Minibinder mutations against the phosphocarrier protein HPr

Target, HPr from Gammaproteobacteria: MPEQNIEIINRLGLHARAAAKFSTTASQFSCKISVICHGKVVNGKSIMGLMMLAAARGTEIRIATEGADENEAMTALRELIENRFGEPE

Starting minibinder, 89 residues: NIDGDSPAVLVAKMREYAAKPGKKYSKIAARILRRLAELMAGKDADAVRNVVKGAEALANGEEDEKIEKASNKGLQKLLAKSSDSEIFQ

Co-folded model of the target and the binder:
């Protein structure tokens, strides 16, 4: 069960559109995906759950994946965040 | 005083309360998010209703896959009809 701490680096943080991209990417995988921030645990496939974390730029989130495609999911989500959810800043 | 706040003020408040530990602040952040969805109500009443249901379930600590999926669809519809920054900046 991989877990990684990843810093949010896009200017707007984990806002509604970023949460939607996270959820869409996470939903491509069958594994369980959990996101932990501010002492809260949310379903990584839930846009609403992700928005409730309200993770701003500079916030560290923890991603946990568990299942057959857990490593692929972790790689995809890490790359999405590091690419600023496809945002220019 | 959520009912009178502008979307920008509501987002700032959501981030403030979501950063605080405890279930109480998660519920407040969810209510603020619900109000943001309601301010968009003139676009798609079914989508807003599903978002509201998702926010209420999350604030109550309820896990329901059907509600989560419906709220994802609702949020995707609202995001598709709005500018990048308009809803939840």
């Amino acid at each position: 069960m991989p877990e990684q701490n990843i810093e949010i680096i896009n200017r707007l943080g984990l806002h509604a559109r970023a949460a939607a991209k996270f959820s869409t990417t996470a939903s491509q995988f069958s594994c369980k995906i959990s996101v932990i921030c501010h002492g809260k645990v949310v379903n990584g496939k839930s846009i609403m759950g992700l928005m409730m974390l309200a993770a701003a730029r500079g916030t560290e989130i923890r991603i946990a994946t568990e299942g057959a495609d857990e490593n692929e999911a972790m790689t995809a989500l890490r790359e999405l965040i590091e690419n600023r959810f496809g945002e220019p800043e | 005083n959520i009912d009178g706040d502008s979307p920008a003020v509501l987002v700032a408040k959501m981030r403030e309360y979501a950063a605080k530990p405890g279930k109480k602040y998660s519920k407040i952040a969810a209510r603020i998010l619900r109000r943001l969805a309601e301010l968009m109500a003139g676009k798609d009443a079914d989508a807003v209703r599903n978002v509201v249901k998702g926010a209420e379930a999350l604030a109550n600590g309820e896990e329901d896959e059907k509600i989560e999926k419906a709220s994802n669809k609702g949020l995707q519809k609202l995001l598709a009809k709005s500018s990048d920054s308009e809803i939840f900046q």

The site on HPr centred on two helical stretches, one bearing A16, R17, A20, S23 and T24, the other I47, M48, G49, M51 and M52. Around them lay the target's strand residues K40 and N43 and loop residues H15, K45, S46 and A54. All structures and binding outcomes here were computed, and none was measured.

Each candidate was made from and compared with the parent, the best design up to that point. Below, target residues are marked as HPr's, and all others belong to the binder.

1. L79->Y. In helix 4, L79 lay against HPr A16 and R17, with a backbone hydrogen bond to that arginine. The calculation strongly disfavored the mutation. No reliable pose emerged, so the reason is uncertain, but tyrosine may have been too bulky for the space beside the target helix.

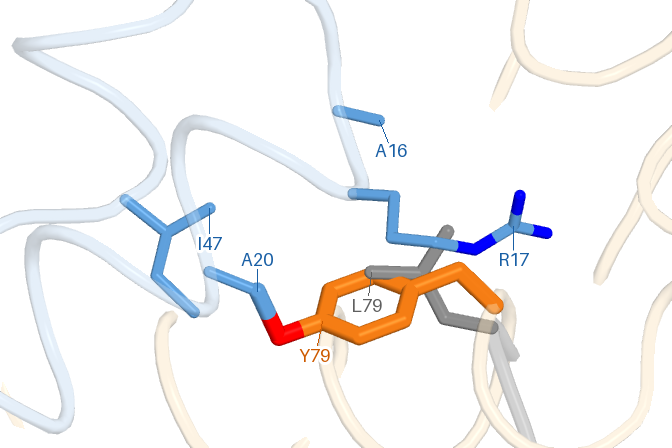
L79->Y beside HPr A16, R17, A20 and I47, with the old side chain in gray, the new one in orange and target residues in blue. Each close-up shows one of several predicted models, with close polar atoms joined by dashes; a bond that most other predictions lack is treated as absent in the text.

2. A55->M/S71->M/L79->F. A55 rested on HPr M48, which S71 only grazed, and L79 met HPr A16 and R17. Together the mutations were predicted to destabilize the complex greatly. The binder could not be placed with confidence. All three side chains grew, which suggests crowding, though no single one could be blamed.

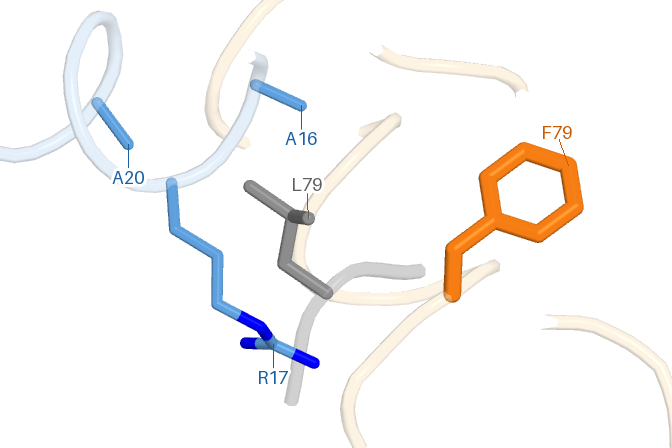
L79->F near HPr A16, R17 and A20, with the candidate overlaid on the parent's pose.

3. A19->F. A19, in helix 1, made only glancing contact with HPr H38 and K40. This change was expected to hurt. The new ring lay against HPr H38, but neighbouring A18 lost its backbone hydrogen bond to HPr K40. Fitting a rigid ring here may have cost more than its contact returned.

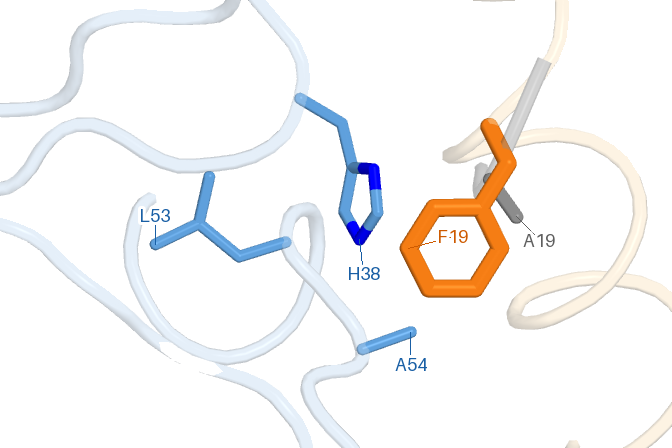
A19->F with HPr H38, L53 and A54.

4. V51->D. From helix 3, V51 touched HPr M48. Aspartate was disfavored by the calculation. There was no trustworthy pose to inspect, but a charge beside methionine would probably shed water without finding a polar partner.

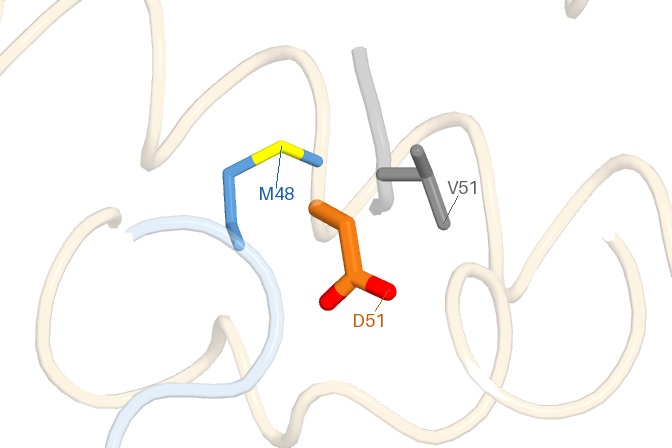
V51->D next to HPr M48, with the candidate overlaid on the parent's pose.

5. A29->L/L33->D/D84->L. In helix 2, A29 contacted HPr M52 and L33 contacted HPr M48 and M52, while D84 in helix 5 formed a salt bridge with HPr R17. The set was expected to hurt badly. It gave no dependable pose. Placing a charge against the methionines was a plausible cause, but could not be separated from the other changes.

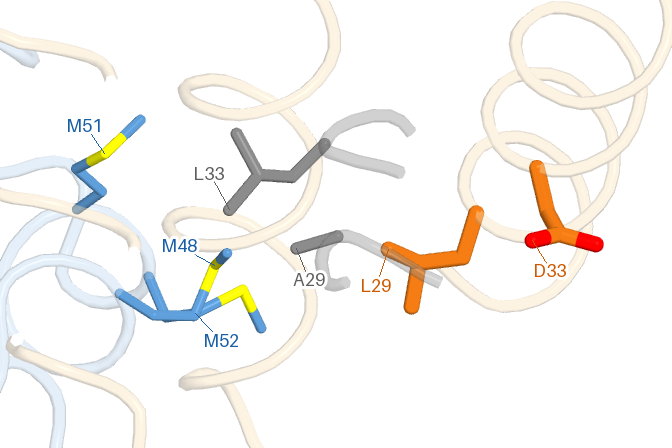
L33->D and A29->L by HPr M48, M51 and M52, with the candidate overlaid on the parent's pose.

6. A19->K. The alanine sat at the edge of contact with HPr H38 and K40. Predicted binding was essentially unchanged, and the starting design remained the parent. Lysine reached HPr H38, as phenylalanine had, so that contact seemed to be worth little.

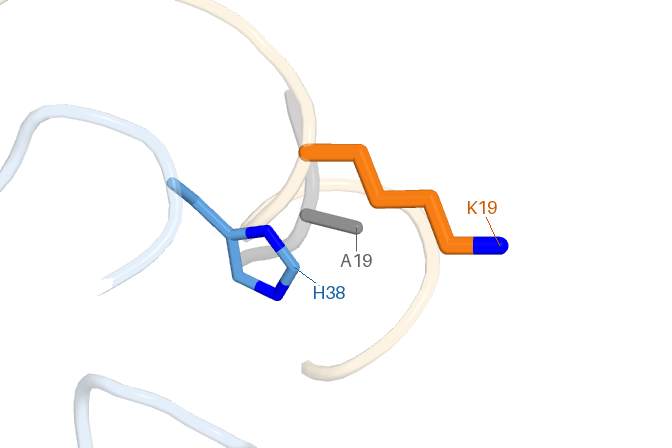
A19->K beside HPr H38.

7. L33->F. L33 lay across HPr M48 and M52. The calculation favored phenylalanine, and this candidate became the parent. F33 contacted HPr M48 and M51, while V51 lost its packing against HPr M48. Aromatic rings often pair well with methionine, and this one may have filled the available space better in this background.

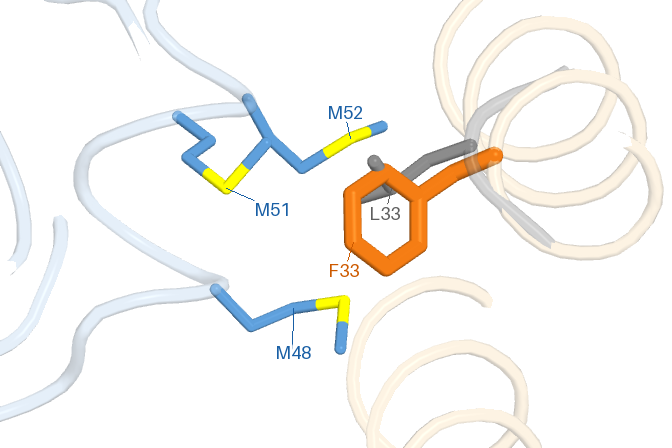
L33->F among HPr M48, M51 and M52.

8. K20->I/P21->L/L58->M. K20 made a backbone hydrogen bond to HPr K40, P21 had no lasting target contact, and L58 in helix 3 touched HPr M48 and M52. The combination was predicted to stabilize the complex and was carried forward. L21 now reached HPr M52, and M58 added HPr G49 to the leucine's contacts. Y25 settled against HPr K40 and M52, and E68 gained a hydrogen bond to the backbone of HPr S46. In exchange, I20 had no steady contact, A18 let go of HPr K40 and M52, and L79 stopped packing against HPr R17. Fuller nonpolar cover around HPr M52 may explain the gain, although no mutation was tested alone.

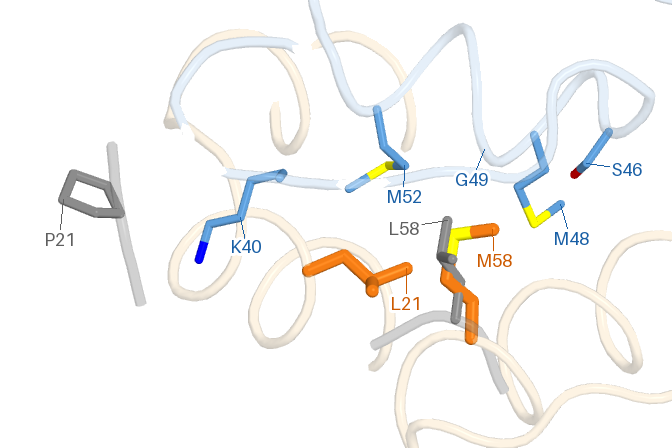
L58->M and P21->L with HPr K40, S46, M48, G49 and M52.

9. K24->E/F33->Y/M58->D. K24 brushed HPr K40, F33 now spanned HPr M48, M51 and M52, and M58 covered HPr M48, G49 and M52. These mutations were expected to hurt. E24 had no stable contact, Y33 kept only HPr M48, and D58 scarcely reached the target. L36 picked up HPr M48, but A55 lost it and L21 lost HPr M52. Added polarity over the methionine patch was the likely cost.

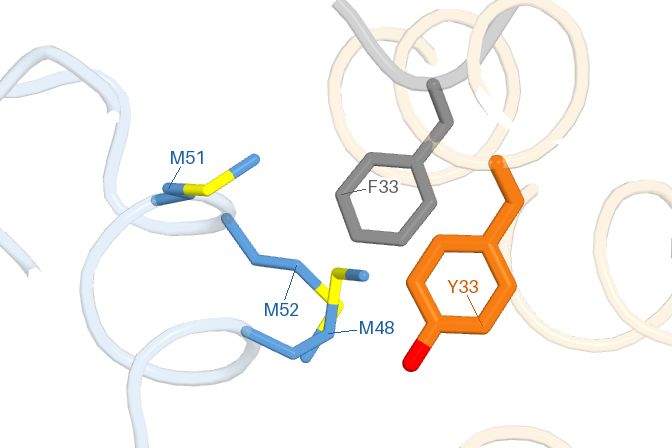
F33->Y with HPr M48, M51 and M52.

10. E68->K. In helix 4, E68 hydrogen-bonded to HPr N43 and the backbone of HPr S46. Reversing the charge was predicted to destabilize the complex sharply. K68 still touched HPr S46, but the hydrogen bonds were gone, probably because lysine cannot accept them as glutamate does. L21 also lost HPr M52 and M58 lost HPr G49, and new contacts from R15, Y25 and L79 evidently did not compensate.

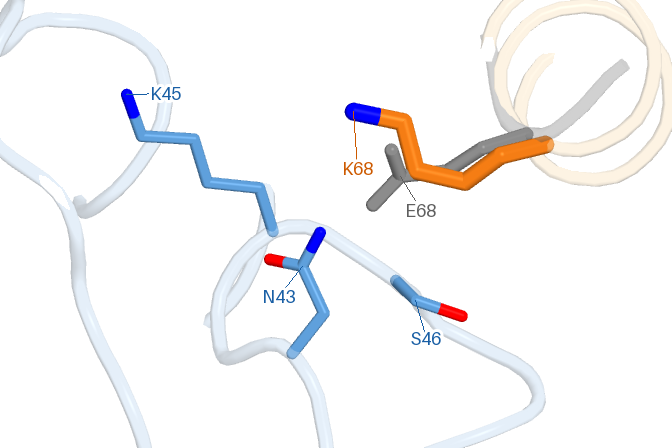
E68->K near HPr N43, K45 and S46.

11. D84->K. D84 lay against HPr L12 and R17 and formed a salt bridge with the latter. The calculation was roughly indifferent, so the parent was kept. K84 only skimmed HPr R17. The salt bridge apparently contributed little, as often happens when water competes for an ion pair.

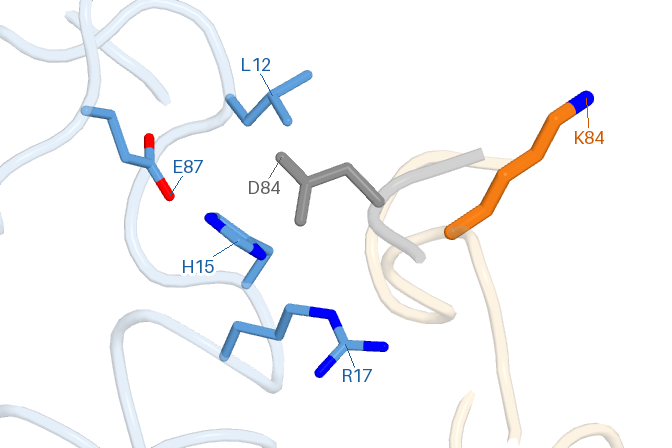
D84->K with HPr L12, H15, R17 and E87.

12. F33->L. The ring of F33 rested on HPr M48, M51 and M52. Restoring leucine was expected to help, and gave the new parent. L33 touched the same methionines, so the contacts did not explain the gain. Since candidate 7 had shown the opposite preference, the mutations from candidate 8 may have changed which side chain fitted best.

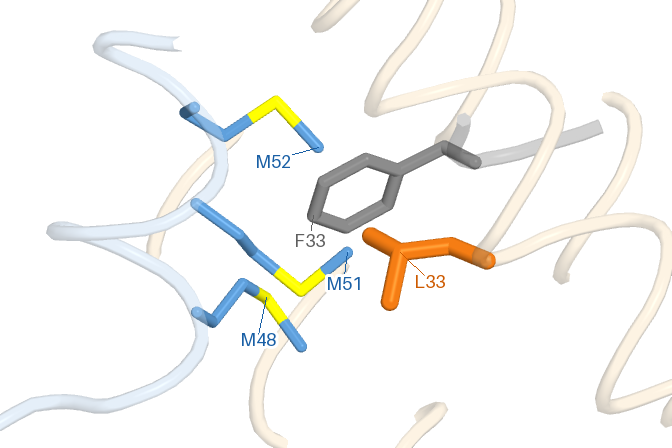
F33->L against HPr M48, M51 and M52.

13. A29->G. The methyl group of A29 sat against HPr M51 and M52. Removing it was predicted neither to help nor to hurt, and alanine stayed. G29 made only faint contact with HPr M51, M52 and A54, while L75 gained HPr M51, perhaps offsetting the loss.

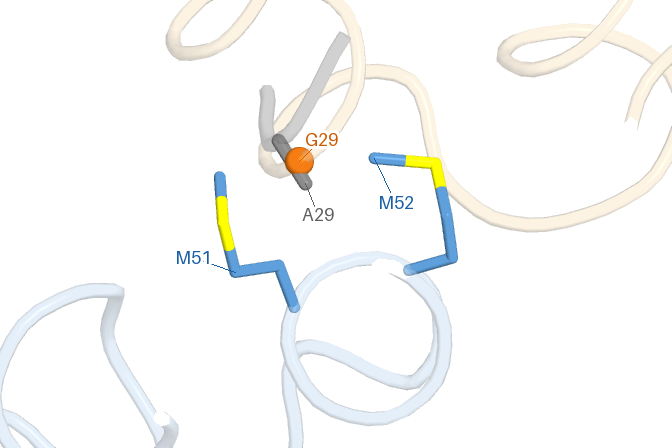
A29->G beside HPr M51 and M52.

14. A8->E. A8, in helix 1, had no persistent contact with the target. The computed outcome was about level with the parent, which was retained. E8 made no contact either, as expected for a position away from the interface.

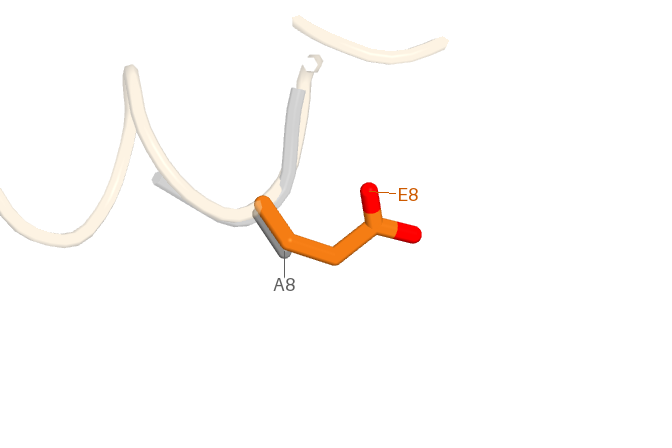
A8->E, with no target residue near enough to draw.

15. I32->V. In helix 2, I32 touched HPr M51. The calculation showed no real preference, and the mutation was not adopted. Valine kept the contact, suggesting that isoleucine's extra carbon was dispensable.

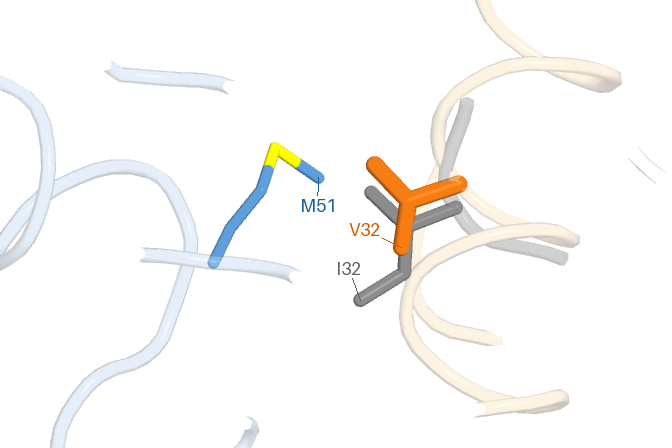
I32->V next to HPr M51.

16. A29->L/L33->T/V51->P. A29 met HPr M51 and M52, L33 met both of those and HPr M48, and V51 just reached HPr M48. This candidate was heavily disfavored by the calculation. The binder shifted, leaving L29 on HPr M52, T33 on HPr M48 and P51 still at the margin. R15, L75 and L79 gained contacts, but L21, I32 and E68 lost packing. Reshaping the face of helix 2 and putting proline into helix 3 could each have disturbed the fit.

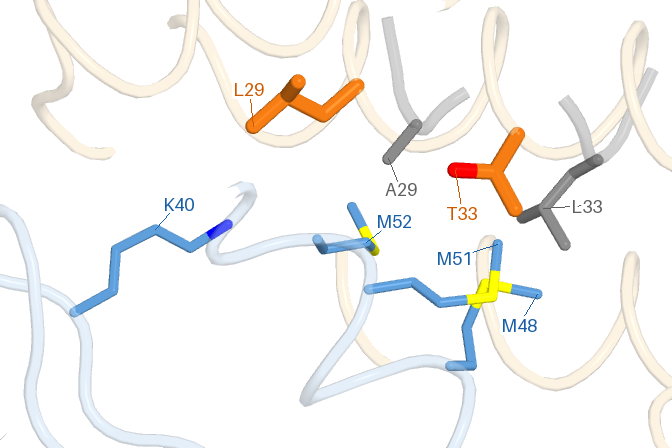
L33->T and A29->L with HPr K40, M48, M51 and M52.

17. M58->W/L75->F/A80->K. M58 covered HPr M48, G49 and M52, L75 lay on HPr I47 and M48, and A80 grazed HPr R17. A large destabilization of the complex was predicted. W58 additionally reached HPr V42 and F75 reached HPr M51, while K80 made no steady contact. However, L33 lost HPr M52 and E68 lost its hydrogen bond to HPr N43. The larger rings may have gained their contacts by displacing more useful ones.

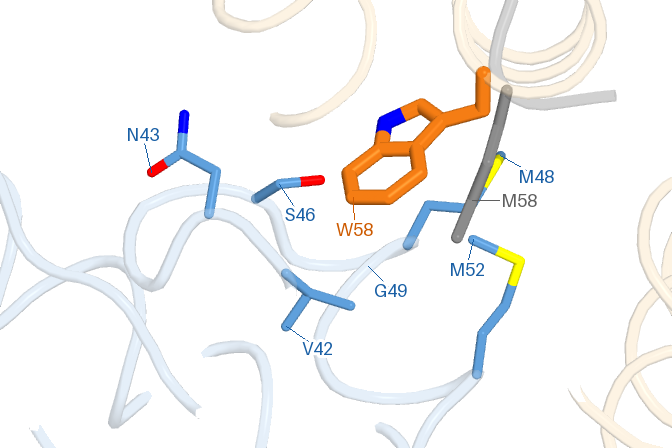
M58->W among HPr V42, N43, S46, M48, G49 and M52.

18. S26->W. The loop residue S26 lightly touched HPr M52 and A54. Tryptophan was expected to hurt severely. It made only marginal contact with HPr M52, and A29 lost HPr M51, although L79 gained packing on HPr R17 and F88 on HPr H15. These modest changes did not explain so large an effect; the loop may have had no room for the ring.

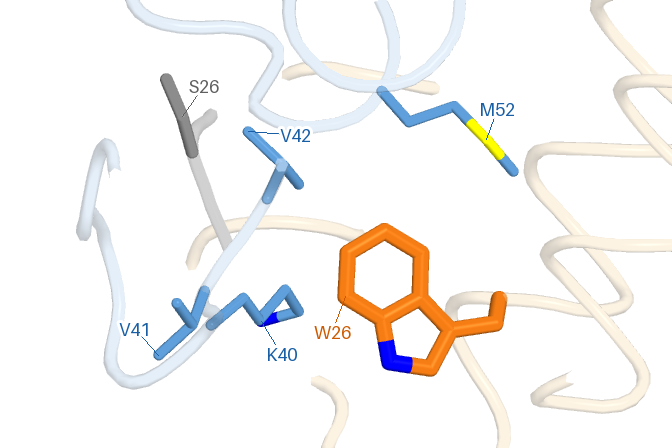
S26->W near HPr K40, V41, V42 and M52, with the parent overlaid on the candidate's pose.

19. I32->V/L33->K/I87->T. I32 touched HPr M51, L33 lay among HPr M48, M51 and M52, and I87 brushed HPr R17. The calculation strongly disfavored the set. The binder moved, and none of the new residues held a target contact. A29 lost HPr M51 and M52, and S82 lost its backbone hydrogen bond to HPr R17. Because I32->V alone had been neutral, a charge at position 33 was the likeliest cause, though I87->T could not be excluded.

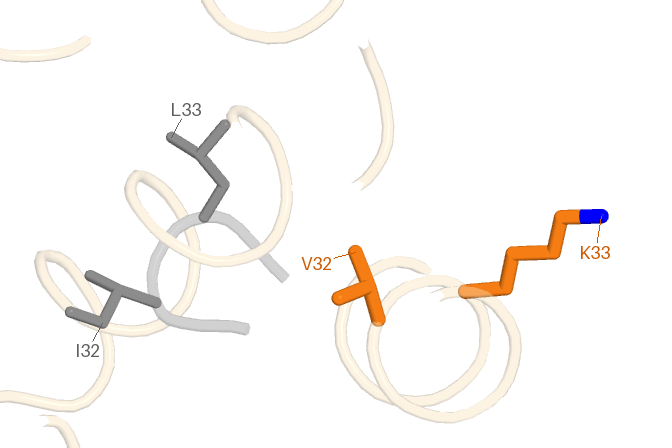
L33->K and I32->V, with the parent overlaid on the candidate's pose and no target residue near enough to draw.

Candidate 12 was the best design overall, with a confidently modelled interface, and the calculation favored it by a wide margin over the start. Its net mutations were K20->I/P21->L/L58->M, since position 33 had returned to leucine.

Final sequence: NIDGDSPAVLVAKMREYAAILGKKYSKIAARILRRLAELMAGKDADAVRNVVKGAEAMANGEEDEKIEKASNKGLQKLLAKSSDSEIFQ

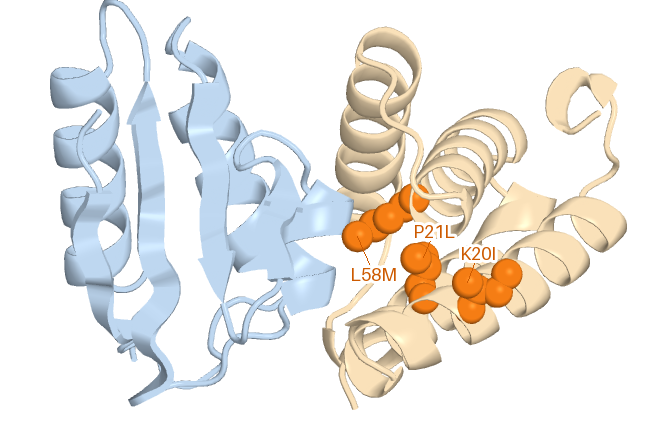
The whole final complex, with HPr in pale blue, the binder in pale orange and side chains that differ from the start as orange spheres.

Against this target, the predictions favored a close-fitting nonpolar cover over HPr M48, M51 and M52. L21, Y25, A29, I32, L33, A55 and M58 supplied it, with L21 and M58 supported only as part of a joint change. Position 33 suited leucine or phenylalanine, depending on the surrounding sequence. Position 29 accepted alanine or glycine, and position 32 isoleucine or valine.

Helix 4 carried much of the remaining modelled interface. The calculation strongly preferred glutamate, a hydrogen-bond acceptor, to lysine at position 68 beside HPr N43, and leucine to tyrosine at position 79 beside HPr A16. L75 covered HPr I47 and M48. N72 hydrogen-bonded to HPr S23 and the backbone of HPr K45 and I47, and Q76 to HPr T24, though neither binder position was varied. Beyond that helix, S82, D84 and F88 gathered around HPr R17, where the salt bridge appeared optional.

The predictions favored keeping charged and polar side chains off the methionine patch, since every candidate with one at position 33, 51 or 58 fared worse. They also ran against large rings at positions 19, 26 and 79, and against the combination that put rings at 58 and 75. Side chains that fitted the methionine surface while preserving the hydrogen bonds of helix 4 were generally favored over ones that merely touched more of the target.